# Fitting an antibody to the helix and strands of a transposase

How does an antibody grip a surface where greasy side chains lie among charges and exposed backbone? Covering hydrocarbon is usually favorable, but every polar group that loses its water needs something in return. That was the problem posed by our target, a transposase from Bacteroidota, or possibly one domain of it.

The target's sequence: MSREEFINLPFHKKINTLYTEGTFVVGIRYYKHKINLYLLENEYVEVFYNHKHDKIDKIDFLPRDHSRMKFYLDQIKLA

The starting binder, an antibody Fv: VH: QVQLVQSGAEVKKPGASVKVSCKAFGYNFLDLPRHWVRQAPGQGLEWVGWISPDDGETNYAQKFQGRVTMTRDTSISTAYMELSRLRSDDTAVYYCARNSIENQQLGIWGQGTMVTVSS VL: DIQMTQSPSSVSASVGDRVTIACRASESIGISRNWYQQRPGKAPQLLIYALSNLASGVPSRFSGSGSGTDFTLTINSLQPEDFATYYCQQKRKGRITFGGGTKLEIK

Structure prediction before any mutation:
Amino acid sequence: MSREEFINLPFHKKINTLYTEGTFVVGIRYYKHKINLYLLENEYVEVFYNHKHDKIDKIDFLPRDHSRMKFYLDQIKLA
Amino acid sequence: QVQLVQSGAEVKKPGASVKVSCKAFGYNFLDLPRHWVRQAPGQGLEWVGWISPDDGETNYAQKFQGRVTMTRDTSISTAYMELSRLRSDDTAVYYCARNSIENQQLGIWGQGTMVTVSS
Amino acid sequence: DIQMTQSPSSVSASVGDRVTIACRASESIGISRNWYQQRPGKAPQLLIYALSNLASGVPSRFSGSGSGTDFTLTINSLQPEDFATYYCQQKRKGRITFGGGTKLEIK
């Protein structure tokens, strides 16, 4: 599935696609969310999980040069 | 509460088919795929496949390709797994499972459906 | 499909013991490494995901670790409720494979 195809999916289809085709990489805590990083094809996708409501609030692509990538890489080394 | 409730036990003869149901409660049925996992008596877990309830897309383990059909009825939030040309070694408990919303892993399981294949 | 070799196939231990269960995947690229617990007569339950993360409600006596194709589950201070069968599991490109299982018997 291409990046453009994924972006244009309805929200629930994005969730289905990530949970069938994506690979969990690492998670971090971020205020009221747990941000789970997934690899989908060659793209990184952030999933914002809301603990209080047990739901996903948003899904964003994470560019490889994004400053948050360092935080994720540090989490992998510490594991 | 999120819950998966499966149909009751089945006794079948070799060569027949069986269709097990899995009804979802407490969440939007379309949001998450439904997995099927079986376990023969005294044996390990064996993944059968998944169905995406939204569009009906399926992915089957190679062992079951050609004998398993997964379907759903979105109007009653129910997924189905049908296994044809039954053999005695298909005797197993068949589980449906859903991914945890928090993570990708199978965190919600049905109670299991015993399918016995005997002549 | 990827093969999962799990050892030992069974283990007998006493309450309070430390038990370690091992799993080896035939390949590791893009693989989630998870552990499930199954008590007799019950459906499996997620125990550990992505190598070392405890699922919600799992006691801290459970831990996971590993590198490459090898990973382990450790139970510190074994409790009577830990009598169960444990399965390693991995996922690659939407396809799931379970290990053969380890039956833990408490003496």

The structures and outcomes here were all computed, so each change in binding is a prediction rather than a measurement. Binder residues carry H: for the heavy chain or L: for the light chain, and residues without a prefix belong to the target. Numbering runs sequentially along each chain.

At the start, the first two heavy-chain loops faced the target's helix from His12 to Thr20. CDR-H3 reached across Tyr19 toward the strands, and the light chain lay against Phe24. A script then chose swaps, applying each round's to the best design so far.

## The helix and the neighboring strand

Round one put aspartate in place of H:Ser52 in CDR-H2 and isoleucine in place of H:Asn99 in CDR-H3. The serine had only grazed Asn16, while the asparagine rested on Tyr19. The pair scored far above the starting design, and both swaps were carried forward.

In a shifted pose, H:Asp52 formed a salt bridge with Lys13 and a hydrogen bond to His12, and H:Ile99 lay against Ile15, Asn16 and Tyr19. H:Glu57 also reached Lys13. Better charge pairing and broader nonpolar contact probably helped, though we cannot divide the credit between the swaps.

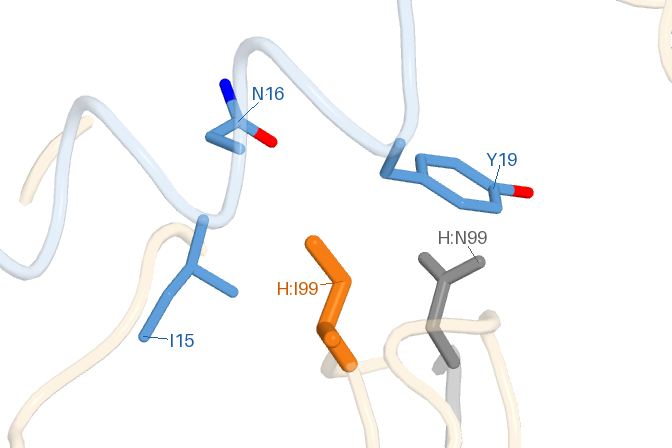
Isoleucine (orange) in place of H:Asn99 (gray), with the target's Ile15, Asn16 and Tyr19 in blue. Each close-up shows one of several predicted models, with close polar atoms joined by dashes; the description keeps to bonds found in a majority of the models.

Round two tried aspartate in place of L:Ser32 and proline in place of L:Arg95. The serine, in CDR-L1, brushed Gly22, Thr23 and Phe24, and the arginine, in CDR-L3, had no lasting contact. This variant scored about level with the best design so far and was set aside. The aspartate hydrogen-bonded to Thr23 and the backbone of Phe24, while the proline found no partner. L:Gly94 lost its backbone bond to Thr20, so gains and losses may have cancelled.

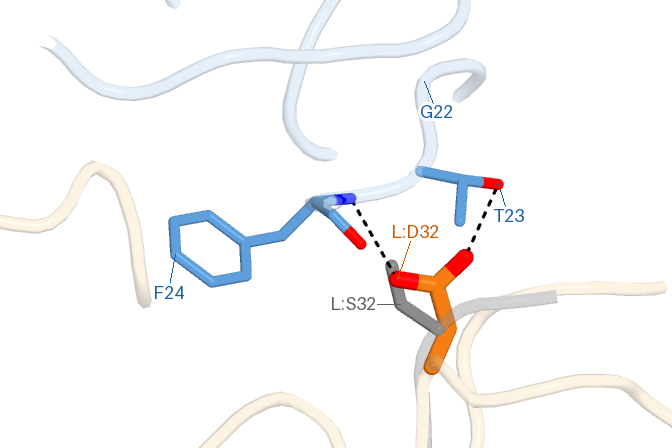
Aspartate in place of L:Ser32, beside Gly22, Thr23 and Phe24.

Round three placed threonine in place of H:Asp31, which skimmed His12, and glutamate in place of H:Asp54, which leaned on it. Together they scored below the best design so far and were dropped. The threonine remained marginal and the glutamate added a hydrogen bond to His12, but H:Leu32, H:Ile101 and H:Gln104 each lost some packing. Perhaps the new bond did not repay that looser fit.

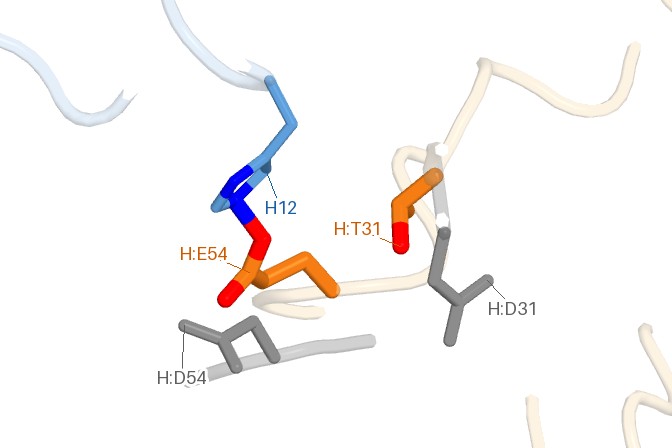
Glutamate in place of H:Asp54 and threonine in place of H:Asp31, near His12.

In round four came tyrosine in place of L:Ser32, the residue in light contact with Gly22 through Phe24. It scored below the best design so far. Yet the tyrosine settled against Thr23 and Phe24 and bonded to the latter's backbone. Across the interface, H:Asp52 lost its bond to His12, H:Glu57 its bridge to Lys13, and H:Ile99 its contact with Ile15. The bulky ring may have nudged the binder, though those losses need not be the cause.

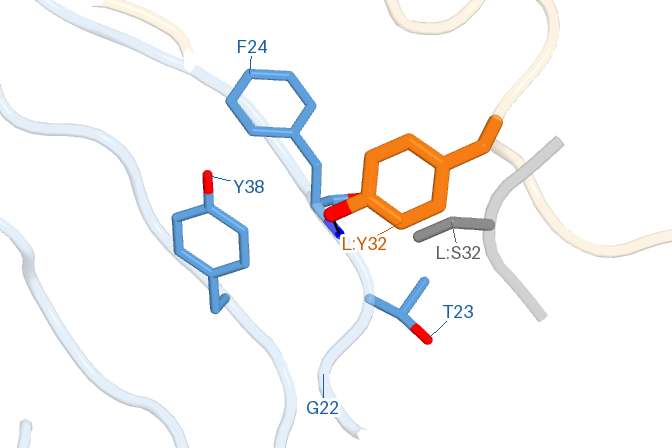
Tyrosine in place of L:Ser32, with Gly22, Thr23, Phe24 and Tyr38.

Round five tested tyrosine in place of H:Asp55, a CDR-H2 residue salt-bridged to Lys13. The score fell far below that of the best design so far. The tyrosine made no stable contact, and the same heavy-chain contacts disappeared as in round four. Removing an acid beside a lysine may have contributed in this setting, but the contacts alone did not account for so large a fall.

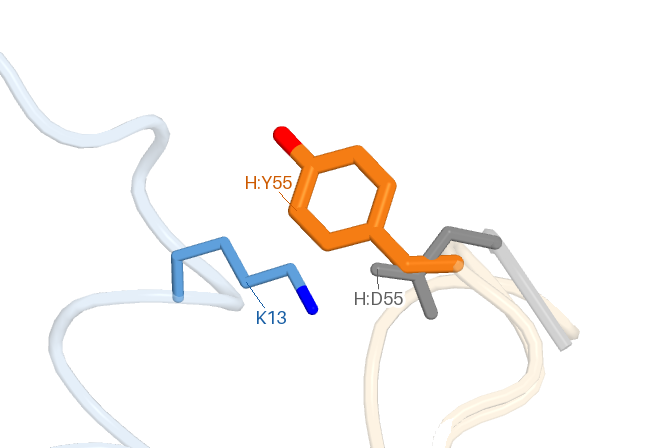
Tyrosine in place of H:Asp55 near Lys13, with the earlier binder laid onto the new pose.

With round six we had asparagine in place of L:Ser32, again at the fringe of Gly22, Thr23 and Phe24. It scored about even with the best design so far, so serine stayed. The asparagine bonded to the backbone of Gly22 and touched Thr23. A hydrogen bond at an exposed edge often just replaces one to water, which could explain the lack of gain.

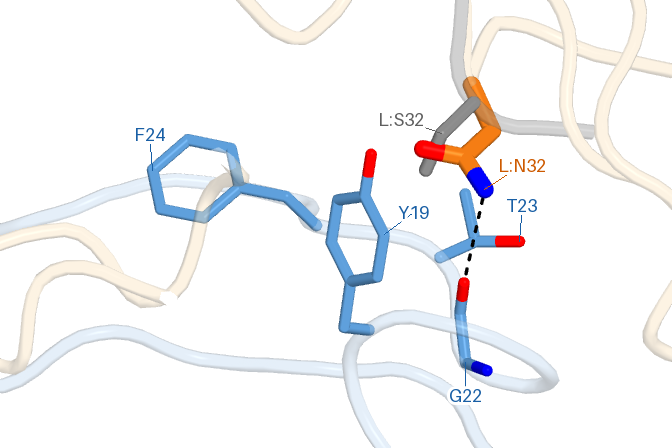
Asparagine in place of L:Ser32, with Tyr19, Gly22, Thr23 and Phe24.

## Around Tyr19 and along the helix

Round seven put leucine in place of L:Lys91. This CDR-L3 lysine lay along Tyr19 and donated a hydrogen bond to its backbone. The variant scored below the best design so far. Leucine preserved the packing but not the bond, and several heavy-chain contacts also slipped. The lysine seemed to do two jobs, one with its hydrocarbon stem and one with its amino tip, and leucine could take over only the first.

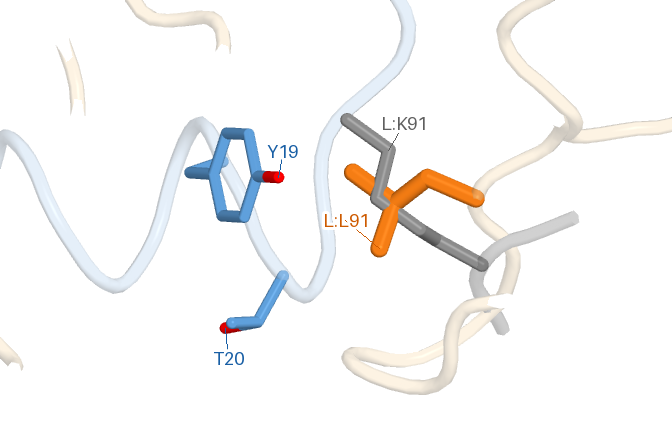
Leucine in place of L:Lys91, beside Tyr19 and Thr20.

Round eight brought phenylalanine in place of H:Gln105, which rested against Tyr19 from CDR-H3. This swap scored below the best design so far. The new ring found no steady hold on the target, and the pose moved, separating H:Leu32 from His12 and Ile15, and H:His35 from Tyr19. Although other contacts formed, the rigid ring probably fitted poorly where the flexible glutamine had been.

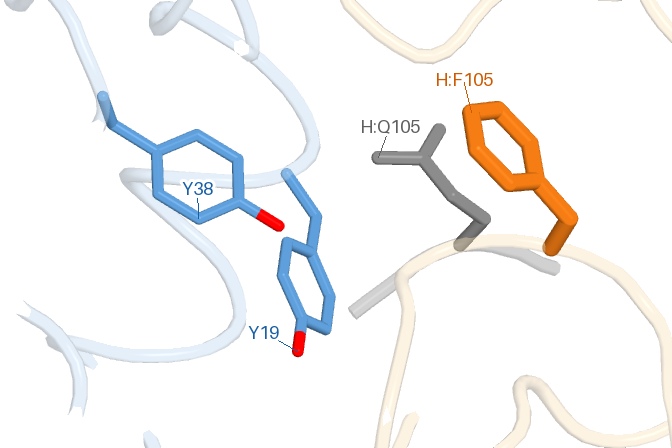
Phenylalanine in place of H:Gln105, with Tyr19 and Tyr38.

The swap in round nine was glutamate in place of L:Gly94, whose backbone hydrogen-bonded to that of Thr20. It scored far below the best design so far. No reliable bound arrangement emerged, so there were no new contacts to interpret. A side chain may have crowded this close approach, or its charge may have been unwelcome near Glu21, but both are guesses.

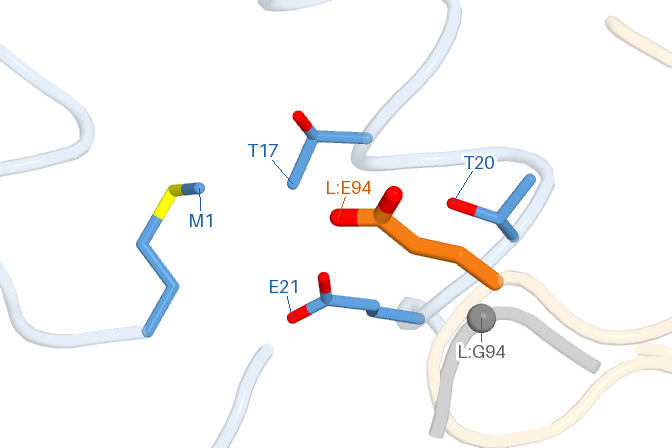
Glutamate in place of L:Gly94, laid onto the earlier design's pose near Met1, Thr17, Thr20 and Glu21.

Round ten combined isoleucine in place of H:Leu32, which sat against His12 and Ile15, with serine in place of H:Asp55, a salt-bridge partner of Lys13. The combination scored below the best design so far, still the one from round one. The isoleucine only grazed Asn16, the serine scarcely reached Lys13, and neighboring contacts rearranged. Lost packing, lost charge pairing or both could have been responsible.

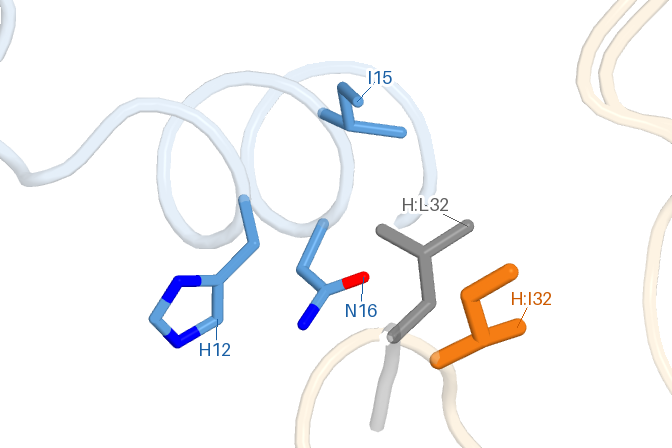
Isoleucine in place of H:Leu32, with His12, Ile15 and Asn16.

## CDR-H3 against the strands

Round eleven tried leucine in place of H:Gln104. The glutamine had hydrogen-bonded to Asn36 and Tyr38 while pressing against Tyr38 and Val47. Leucine scored above the best design so far and was kept.

It nestled against Leu18 and Tyr38. This patch is largely nonpolar, so hydrocarbon probably suited it better than an amide that had to shed water. Notice that the heavy-chain contacts lost in rounds four and five were lost here too. Their disappearance alone was therefore a poor guide to the outcome.

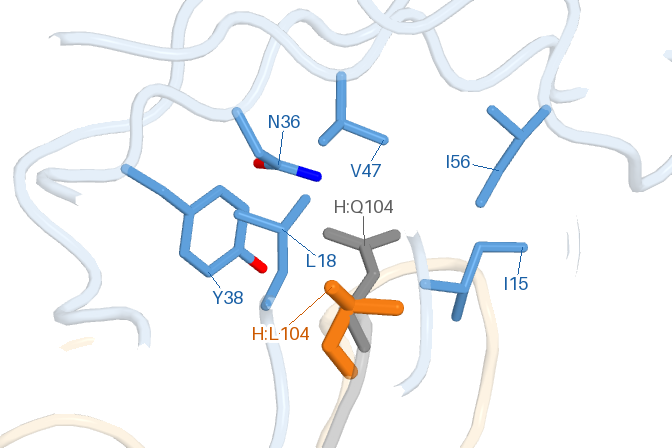
Leucine in place of H:Gln104, among Ile15, Leu18, Asn36, Tyr38, Val47 and Ile56.

Round twelve put leucine in place of H:Ile101, which lay against Tyr49, Lys55 and Ile56. The result scored above the round-eleven design and became the best design so far. Leucine retained Tyr49 and Ile56 but left Lys55. Elsewhere H:Asp31 gained contact with His12, while several contacts lapsed, including that of H:Leu104 with Leu18. These changes did not explain the gain, although moving the side chain's branch away from the backbone may have eased the fit.

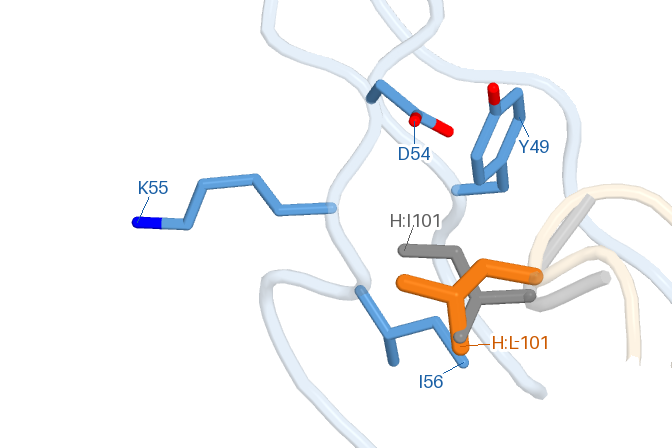
Leucine in place of H:Ile101, with the target's Tyr49, Asp54, Lys55 and Ile56.

Next door, round thirteen tested aspartate in place of H:Glu102, which touched Tyr49 and bonded through its backbone to Asn36. The score was essentially that of the best design so far, and glutamate stayed. Aspartate kept both contacts and added a salt bridge to Lys34. That attraction may have only just paid for stripping water from the charges.

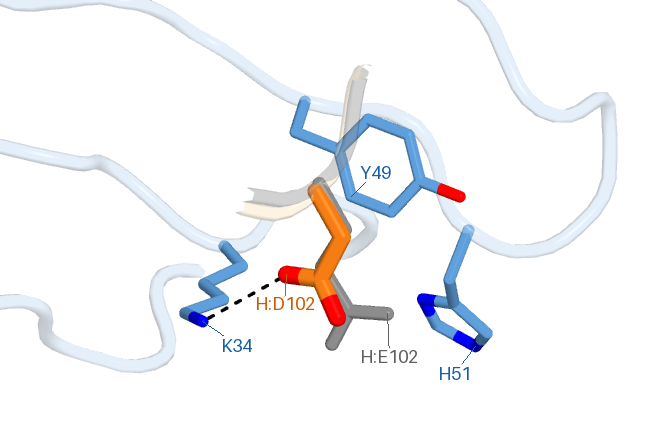
Aspartate in place of H:Glu102, near Lys34, Tyr49 and His51.

## Across the heavy-chain loops

Round fourteen introduced tryptophan in place of H:Asp55, still paired with Lys13. It scored roughly level with the best design so far and was not adopted. The tryptophan hardly touched Lys13, so the salt bridge was evidently dispensable here. Why had tyrosine fared so differently? The surrounding design had changed since round five, which may have mattered, but the contacts did not settle the question.

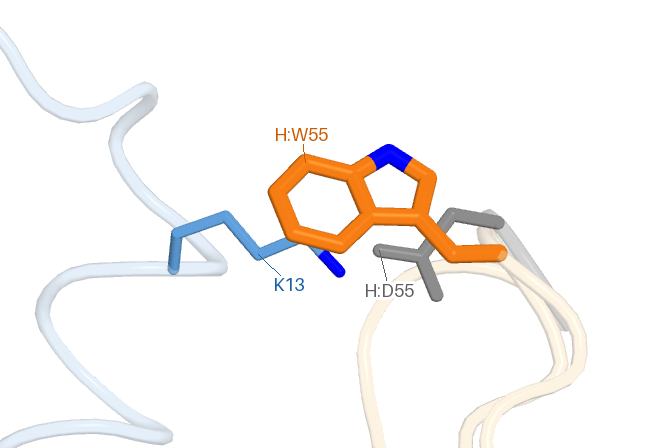
Tryptophan in place of H:Asp55, beside Lys13.

In round fifteen we had glycine in place of H:Glu102, the residue touching Tyr49 and bonded to Asn36. This scored on a par with the best design so far, which stood. The Tyr49 contact vanished, but the backbone bond survived. Together with the aspartate result, that suggested the side chain mattered little at this position.

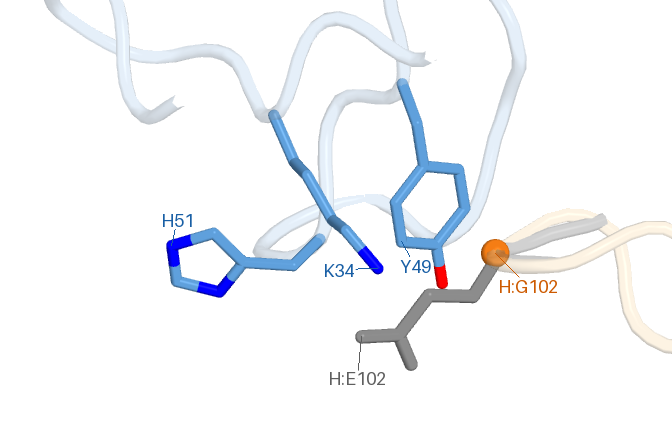
Glycine in place of H:Glu102, with Lys34, Tyr49 and His51.

Round sixteen reversed a charge, with lysine in place of H:Glu57, which by then had no persistent target contact. The variant scored about the same as the best design so far and was left behind. Lysine found no partner either, so the position was probably too remote for its charge to count.

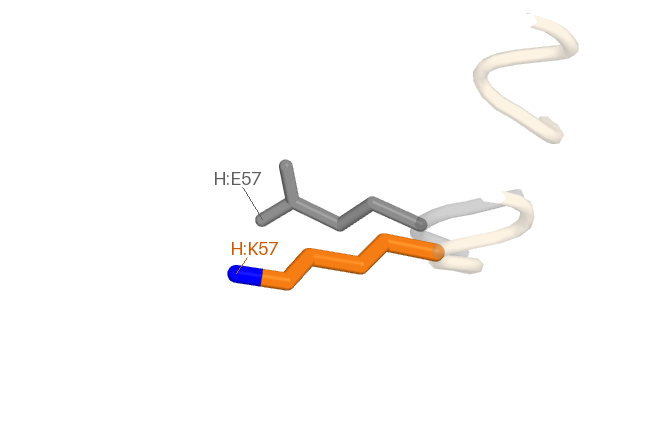
Lysine in place of H:Glu57, with no target residue near enough to draw.

Round seventeen paired isoleucine in place of H:Leu30, which brushed His12, with isoleucine in place of H:Leu104, which rested on Tyr38. Scoring neither clearly above nor below the best design so far, the pair was not kept. H:Ile30 stayed peripheral, while H:Ile104 touched Leu18, Tyr19, Tyr38 and Val47. Either branched hydrocarbon seemed to serve on this patch, and touching more residues brought no evident benefit.

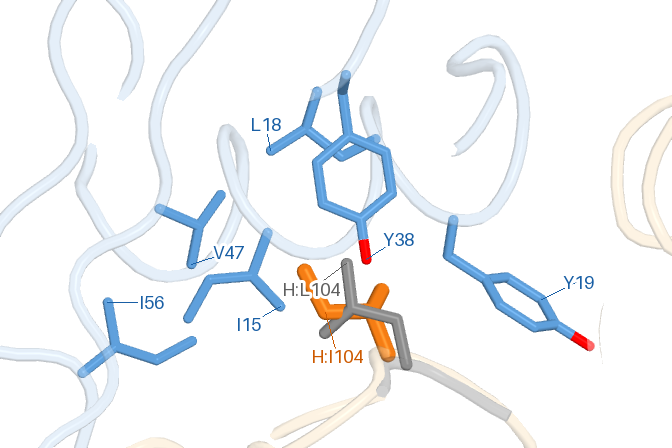
Isoleucine in place of H:Leu104, among Ile15, Leu18, Tyr19, Tyr38, Val47 and Ile56.

Round eighteen put leucine in place of H:Pro33, which sat against Asn16 in CDR-H1. It scored about level with the best design so far, and proline remained. Leucine reached Tyr19 as well as Asn16, but the extra packing may have been offset by giving up proline's rigidity.

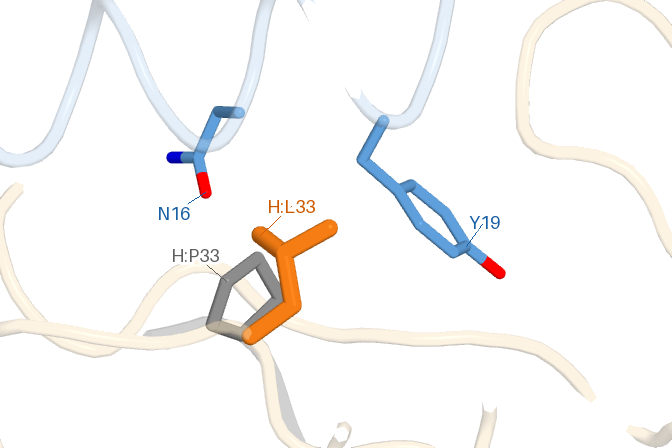
Leucine in place of H:Pro33, beside Asn16 and Tyr19.

## The whole interface

The best design overall came from round twelve. It carried aspartate in place of H:Ser52, isoleucine in place of H:Asn99, and leucine in place of both H:Ile101 and H:Gln104. It scored far above the start, with a confidently predicted interface.

Its sequence: VH: QVQLVQSGAEVKKPGASVKVSCKAFGYNFLDLPRHWVRQAPGQGLEWVGWIDPDDGETNYAQKFQGRVTMTRDTSISTAYMELSRLRSDDTAVYYCARISLENLQLGIWGQGTMVTVSS VL: DIQMTQSPSSVSASVGDRVTIACRASESIGISRNWYQQRPGKAPQLLIYALSNLASGVPSRFSGSGSGTDFTLTINSLQPEDFATYYCQQKRKGRITFGGGTKLEIK

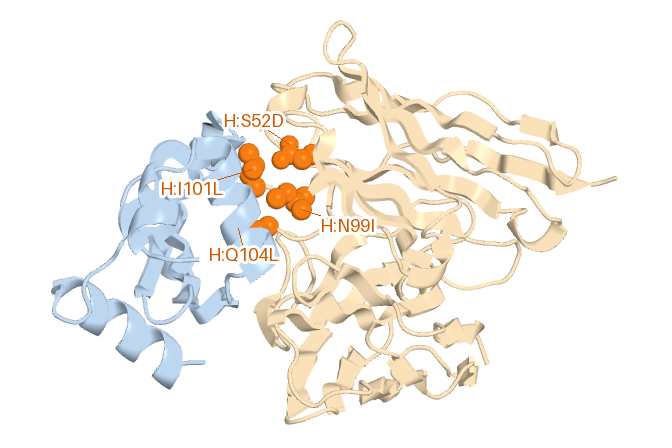
The whole final complex, with the target pale blue, the binder pale orange and the side chains that differ from the start as orange spheres.

So what did this target want? The predictions favored aliphatic side chains in CDR-H3: leucine at H:101 against Tyr49 and Ile56, and leucine or perhaps isoleucine at H:104 against Tyr38. They also favored H:Ile99 on Tyr19 together with H:Asp52 at Lys13, swaps tested only as a pair. H:Asp54 and H:Asp55 completed an acidic patch facing His12 and Lys13, although the need for H:Asp55 varied with the replacement or its setting. H:102 bonded to Asn36 through its backbone with every side chain tried.

On the light chain, the predictions favored keeping lysine at L:91 for the backbone of Tyr19, glycine at L:94 and a small polar residue at L:32. L:Tyr49, L:Ala50 and L:Asn53 covered Phe24 but were never varied. The results argued against tyrosine at L:32 or H:55, phenylalanine at H:105 and glutamate at L:94. Extra polar contacts around Thr23 or Lys34 did not improve predicted binding, whereas well-fitted hydrocarbon against the strands did.